# Interface chemistry of a minibinder against a *Polynucleobacter* peptidase

## The starting complex

The starting design is an 87-residue minibinder that lies edge to edge with a strand of its target, a peptidase S24/S26A/S26B/S26C domain-containing protein from *Polynucleobacter wuianus*. All structures and binding effects described here are computed by a model, not measured.

Target sequence: MNNQFNLSFVVKGNALAPRLRDGERVIVDTRLKPDTDDDVVLVAKDGSTNVFCLEGIALNGTSYFQSLQGDKPFHLKPKDIKAMYVVVAVQFVKERARCDH

Starting design: EYELVLSHEENRGGRPVTVVIPVDPDRPYQIFDLRLLFRDGGKRRTVYVRFEVRFDDDKDVTEVVVYDIDNDRRRTPFPLSVELRKR

Backbone model:
Amino acid sequence: MNNQFNLSFVVKGNALAPRLRDGERVIVDTRLKPDTDDDVVLVAKDGSTNVFCLEGIALNGTSYFQSLQGDKPFHLKPKDIKAMYVVVAVQFVKERARCDH
Amino acid sequence: EYELVLSHEENRGGRPVTVVIPVDPDRPYQIFDLRLLFRDGGKRRTVYVRFEVRFDDDKDVTEVVVYDIDNDRRRTPFPLSVELRKR
């Protein structure tokens, strides 16, 4: 088995803070079917990528999203979505302060 | 070249998940801090884990240690398979 199903995306800037901070690496597993309350990487049909919370997918395929901050709901029809990938890990630089020795 | 491969076994209602992280054997000591997001029994769960990886001068791995960061334990709170793989 190879690693073609894992993709990673580096967060640029702090627009998604505190959920995702500049320099953190978002890792997805492209085999997973998105479900309610997953964080997802959304590739829009224009090629842009961003991270949202998936609130649900209606029977007609319309997908309902929320910003990670919880303040900007929106929806897209299937024709407007190029890809949607489930976030399974975030590699972060910081933990709570601890002695490394 | 090496890769840190993390996978968890499917739990009751959980989704199988695999995470692959490149590892540089030219750095003799590396720390990887991760937030892992998964479903256990259909519920969203998040665990914070740390991996410490050491290499010797011949670029062979000498140690891989995993911690549950929130509980300061040398294990995760769920079945997690960890492999350091040479690719």

In the binder's third strand, Asp33, Arg35 and Leu37 form backbone hydrogen bonds with target Phe92, Val90 and Val88, respectively. In its second strand, Val17 and Val19 lie against hydrophobic target side chains, while Thr18 and Val20 hydrogen-bond to the backbone of target Asn6. Binder Arg39 reaches an acidic target segment around Asp38.

Each design is built from the best sequence so far, called the parent sequence, and compared with it. Substitutions always refer to the binder.

## The first strand and the pairing edge

Design 1 combines S7V in the first strand with I69E in a loop, where neither original residue holds a steady contact with the target. The predicted outcome is essentially no change in affinity. The new residues also stay clear of the target, and neither is kept.

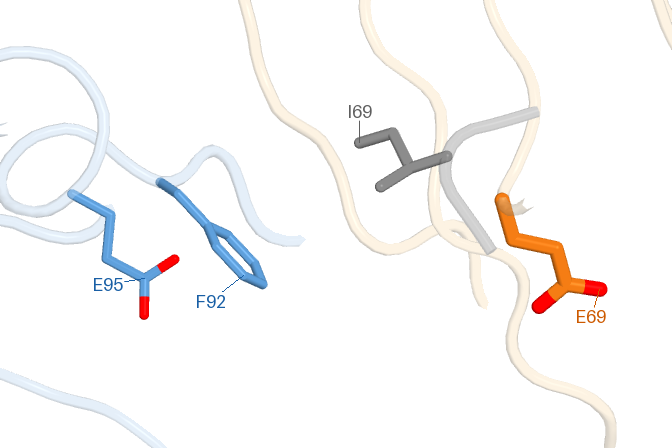
The I69E site with target Phe92 and Glu95, showing the old side chain in gray, the new one in orange and target residues in blue. Dashes in these pictures mark polar contacts in a single prediction; the text counts only contacts that most of the models share.

Design 2 introduces V5L and L6I at two first-strand positions that lack stable target contacts. Relative to the parent sequence, the pair is predicted to favor complex formation. Neither new side chain engages the target, so the contacts do not explain the gain, although altered packing within the binder might. Both substitutions are carried forward.

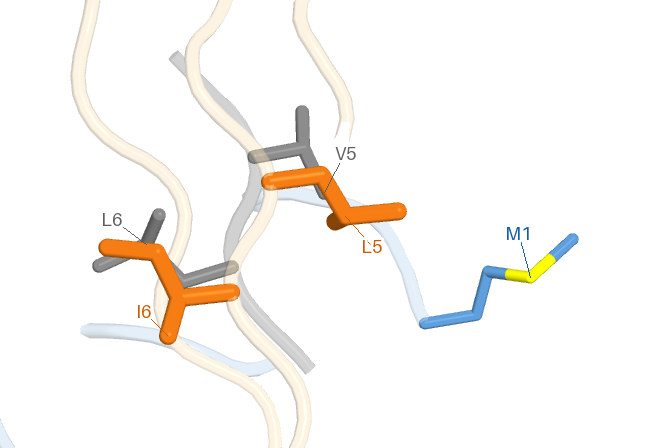
V5L and L6I, shown with target Met1.

Design 3 pairs E3Y, away from the interface, with L36S, which replaces a third-strand leucine that grazes target Val88 and Ala89. The prediction reads as a large loss in affinity, and the binder can no longer be placed reliably. A small polar serine may leave the pairing strand poorly supported, though Tyr3 could also contribute. The parent sequence is retained.

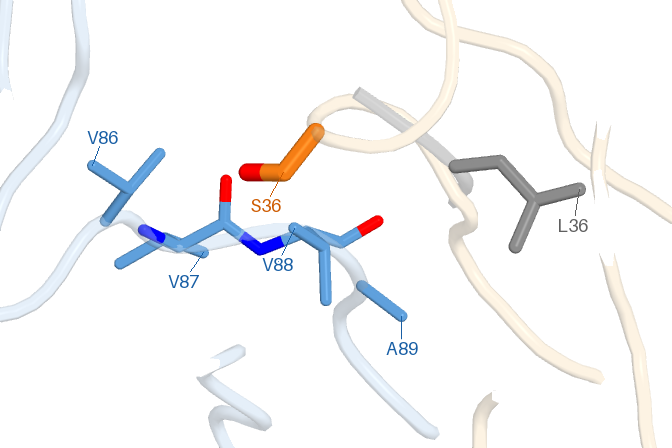
L36S laid onto the parent's pose, beside target Val86, Val87, Val88 and Ala89.

Design 4 makes D33N and L34H in the third strand, where Asp33 pairs with and rests against target Phe92, and Leu34 lies against target Gln91. In the model, these changes keep affinity about the same. The pose shifts, but both new residues preserve those contacts, and Asn33 adds a hydrogen bond to the backbone of target Val93. This end of the strand appears to accept some variation, but the pair is not adopted.

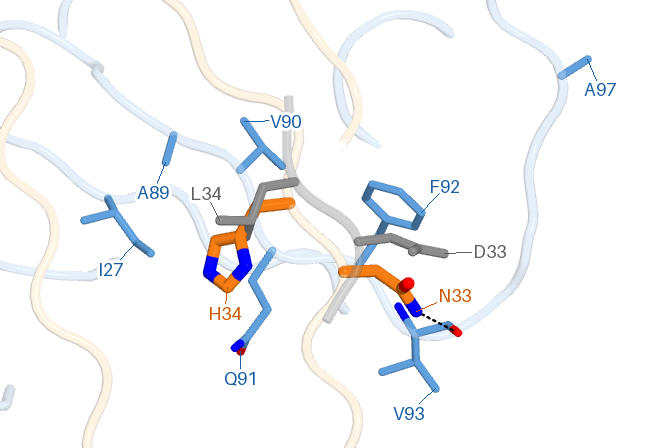
D33N and L34H among nearby target residues, including Gln91, Phe92 and Val93.

## Around the acidic segment

Design 5 carries two loop substitutions, R12L and D72Y. In the parent sequence, Arg12 forms a salt bridge with target Asp38, while Asp72 has no lasting target partner. The predicted outcome is a loss of affinity. Neither replacement holds on to the target, so removal of the charge pair is a plausible cause, and the design is set aside.

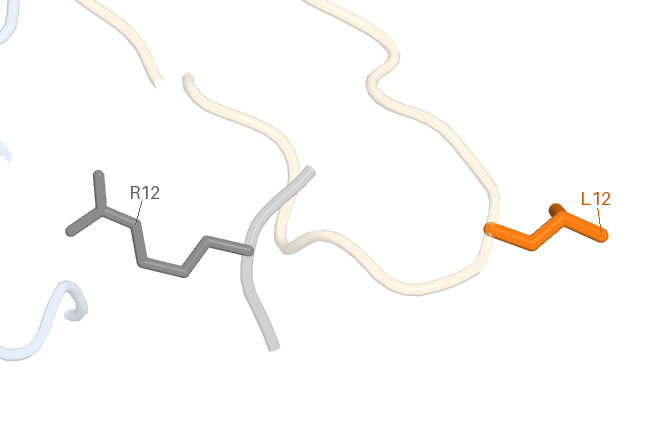
R12L, with the old binder laid onto the new pose and no target residue near enough to draw.

Design 6 combines R12N, V20Q and R39L. Both arginines form salt bridges with target Asp38, Arg39 also hydrogen-bonds to the backbone of target Thr36, and Val20 bonds to that of target Asn6. Compared with the parent sequence, the combination is predicted to disfavor complex formation. Gln20 keeps its bond and gains contact with target Phe5, but Asn12 has no steady partner and Leu39 only brushes target Asp35 and Asp38. The two lost salt bridges probably outweigh the added packing, and nothing is kept.

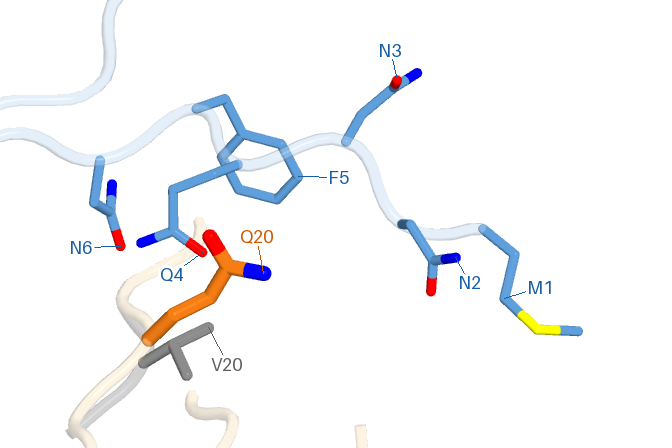
V20Q beside target residues Met1 through Asn6.

Design 7 introduces D33Y, L37K and D72M. Asp33 pairs with target Phe92, Leu37 lies across target Val87, Val88 and Ala89, and Asp72 is outside the interface. The modelled result is a probable loss in affinity. Tyr33 adds contact with target Lys94, and Met72 stays off the target. Lys37 gains a salt bridge with target Asp39 and still pairs with Val88, but gives up Val87 and Ala89. A charged side chain may suit this hydrophobic patch poorly, although its effect is not isolated. The parent sequence stands.

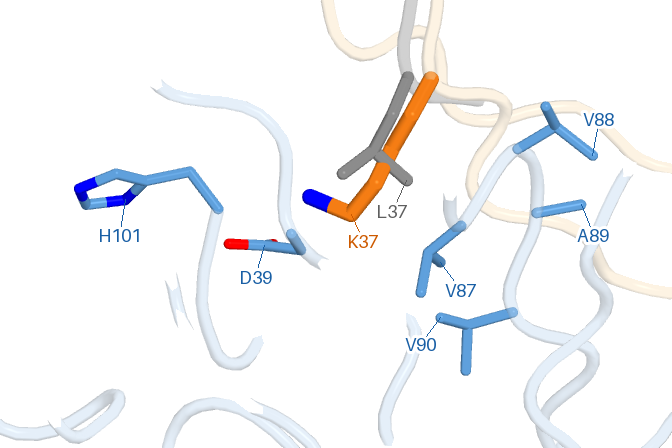
L37K with nearby target residues, including Asp39, Val87, Val88 and Ala89.

Design 8 joins R39Y, which replaces the arginine bound to target Thr36 and Asp38, with I69P and D72A at loop positions away from the target. Their computed effect on this binder is to lower affinity. Tyr39 lies against target Asp37 and Asp38 and hydrogen-bonds to both, while the loop residues remain unengaged. Neutral hydrogen bonds may be a poor exchange for a positive charge here, though the loop changes could also matter. None is retained.

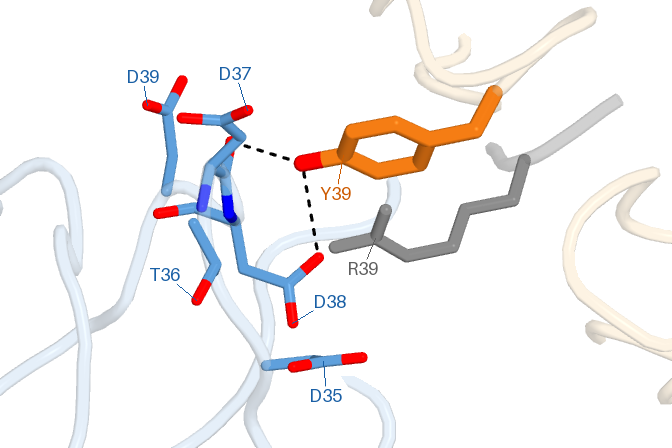
R39Y against the target segment from Asp35 to Asp39.

## The paired strand and its neighbors

Design 9 makes L37I and Y48D. Leu37 covers target Val87 through Ala89, and Tyr48, in the fourth strand, rests on target Phe92. The predicted outcome is a gain of affinity. Ile37 keeps the backbone pairing and packing with Val88 alone, and Asp48 lightly touches target Phe92 and Arg98. Binder Arg35 loses its packing against target Val90 and comes close to the like charge of target Arg96. The contacts do not readily explain the gain, but isoleucine's preference for strands, or an acidic residue near target arginines, may help. Both substitutions enter the parent sequence.

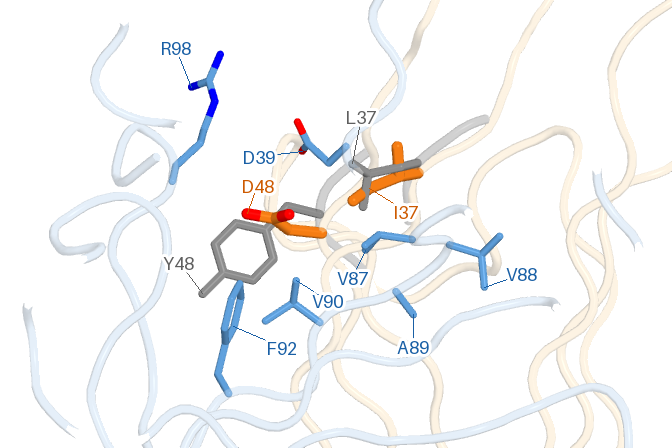
L37I and Y48D with nearby target residues, including Val88, Phe92 and Arg98.

Design 10 alters the third strand with L34V, R35K and R39L. Leu34 contacts target Gln91, Arg35 pairs with target Val90 and lies on Phe92, and Arg39 binds target Thr36 and Asp38. Relative to the parent sequence, the set is predicted to strongly disfavor complex formation. No dependable pose emerges, and the design is dropped. Shortening two side chains along the pairing edge while removing a salt bridge may be too much at once.

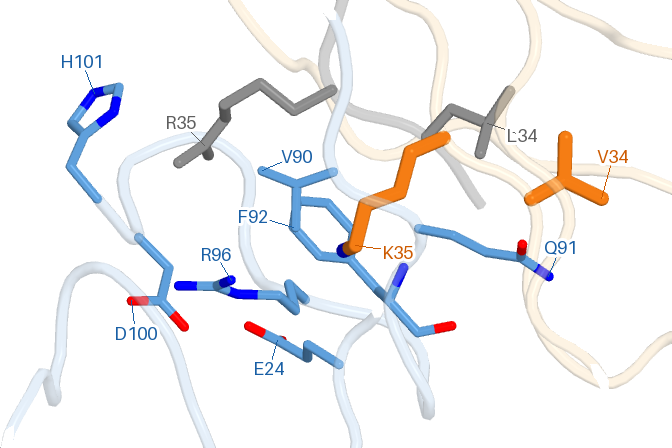
R35K and L34V laid onto the parent's pose, near target residues including Val90, Gln91, Phe92 and Arg96.

Design 11 trims two side chains through I21V and V82A. Ile21, in the second strand, just reaches target Gln91, whereas Val82, in the sixth, has no steady target contact. The prediction points to a loss in affinity. Val21 loses its marginal contact and Ala82 makes none, a small difference that suggests poorer packing inside the binder may be involved. Neither is kept.

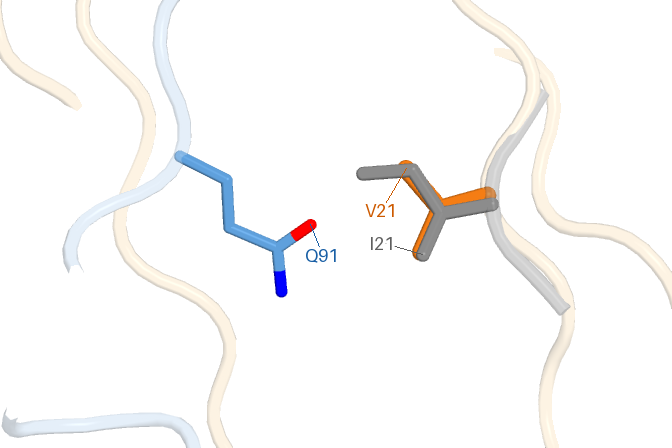
I21V beside target Gln91.

Design 12 combines L34P, at the residue lying against target Gln91, with R87A at the binder's unengaged C-terminus. In the model, the pair lowers affinity sharply. Pro34 only skims target Val90 and Gln91, Ala87 remains free, and binder Asp33 stops packing against target Phe92. Proline lacks a backbone amide hydrogen and restricts the chain's geometry, so it probably distorts a strand that accommodated histidine in design 4. The parent sequence is unchanged.

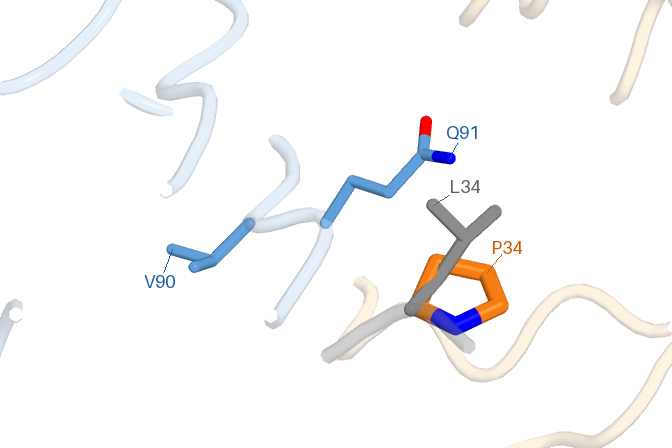
L34P with target Val90 and Gln91.

Design 13 makes D48S and R50Y in the fourth strand, where Asp48 lightly touches target Phe92 and Arg98, and Arg50 grazes target Glu95. The predicted outcome is a loss of affinity. Ser48 has no steady target contact, Tyr50 settles against target Arg98, and binder Arg35 is no longer close to target Arg96. Both original residues sit near opposite charges, so lost electrostatic attraction may be responsible. They remain in the parent sequence.

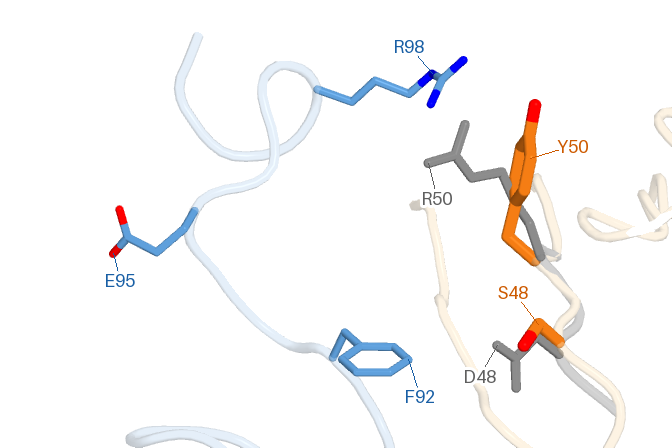
R50Y and D48S with target Phe92, Glu95 and Arg98.

## The second strand and adjoining contacts

Design 14 pairs V17L, at a second-strand residue resting on target Val88, with R39L, which replaces the partner of target Thr36 and Asp38. Against the parent sequence, the pair is predicted to strongly disfavor complex formation. The model finds no reliable placement, and the design is discarded. The lost salt bridge is again a likely factor, but design 6 kept a pose with R39L, so leucine may also fit position 17 poorly.

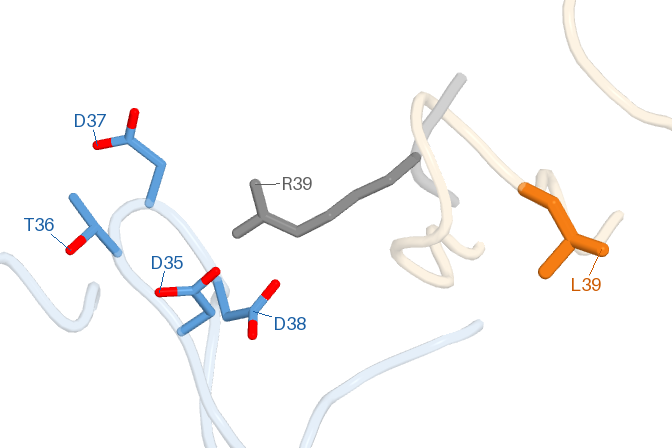
R39L laid onto the parent's pose, beside target Asp35, Thr36, Asp37 and Asp38.

Design 15 introduces P16E, V17I and V64L. Pro16 grazes target Leu32, Val17 rests on target Val88, and Val64, in the fifth strand, is away from the interface. The modelled result is a probable gain in affinity. Glu16 lightly touches target Asp29 and Leu32, Ile17 keeps the Val88 contact, and Leu64 stays off the target. With contacts so similar, the cause is uncertain. Removing proline may regularize the strand, and isoleucine, unlike leucine, preserves valine's β-branching. All three are carried forward.

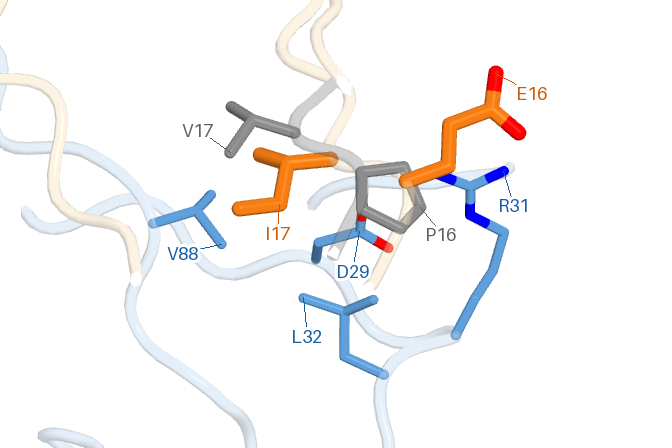
V17I and P16E with target Asp29, Arg31, Leu32 and Val88.

Design 16 combines V20T, at the residue bonded to the backbone of target Asn6, with F38Y, at a third-strand position without steady target contact. The computed effect on this binder is a large drop in affinity. Thr20 keeps that bond and adds another to Asn6, while Tyr38 stays unengaged, so the contacts do not account for the loss. Either new hydroxyl group might disturb hydrophobic packing. Neither substitution is kept.

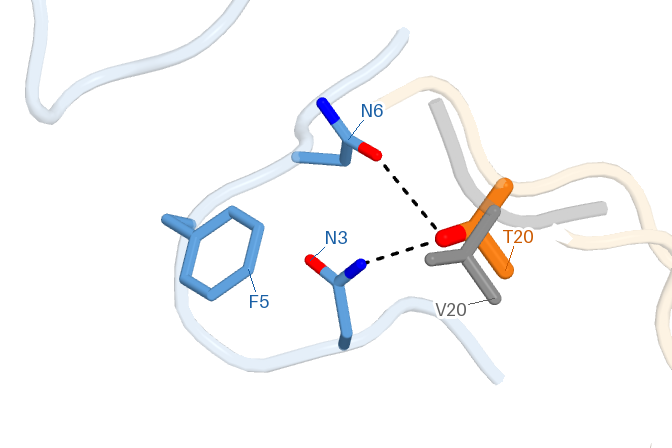
V20T with target Asn3, Phe5 and Asn6.

## What the target favors

The best sequence is design 15, which carries V5L, L6I, P16E, V17I, L37I, Y48D and V64L. It is predicted to bind far better than the starting design, with a confidently modelled interface.

Final design: EYELLISHEENRGGREITVVIPVDPDRPYQIFDLRLIFRDGGKRRTVDVRFEVRFDDDKDVTELVVYDIDNDRRRTPFPLSVELRKR

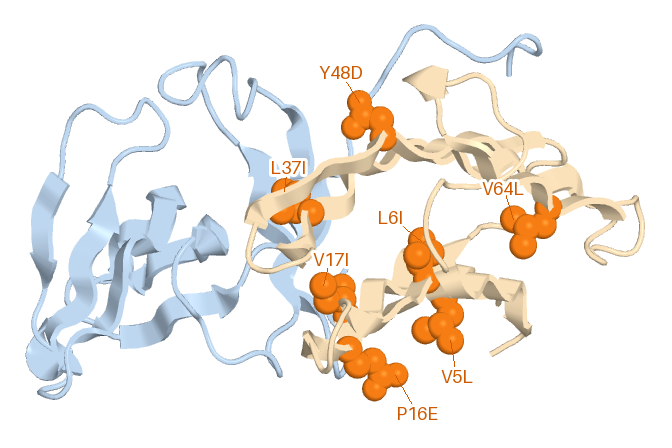
The whole final complex, with the target in pale blue, the binder in pale orange and side chains that differ from the start as orange spheres.

The predictions favor a regular binder strand whose positions 33, 35 and 37 pair with target Phe92, Val90 and Val88. Aspartate or asparagine suits position 33, leucine or histidine suits 34, and the best design has Arg35, Leu36 and Ile37. In the second strand, the β-branched hydrophobic residues Ile17 and Val19 cover target Val88, with Val19 also reaching Ile27 and Ala89, while Thr18 and Val20 hold the backbone of target Asn6.

Around this center, the predictions favor complementary charge. Binder Arg39 and Arg15 pair with target Asp38, binder Arg44 pairs with target Asp39, and binder Asp48 sits against target Phe92. Every design that replaces Arg39 or Arg12 fares worse, so both are worth preserving.

The predictions argue against proline at binder position 34 and, more tentatively, against serine at 36, lysine at 37, leucine at 17, smaller residues at 21 and 82, and added hydroxyl groups at 20 and 38. Because every design changes several residues, these preferences remain inferences. Extra hydrogen bonds or salt bridges do not ensure a predicted gain, and the favored designs mostly preserve the strand pairing while adjusting the side chains around it.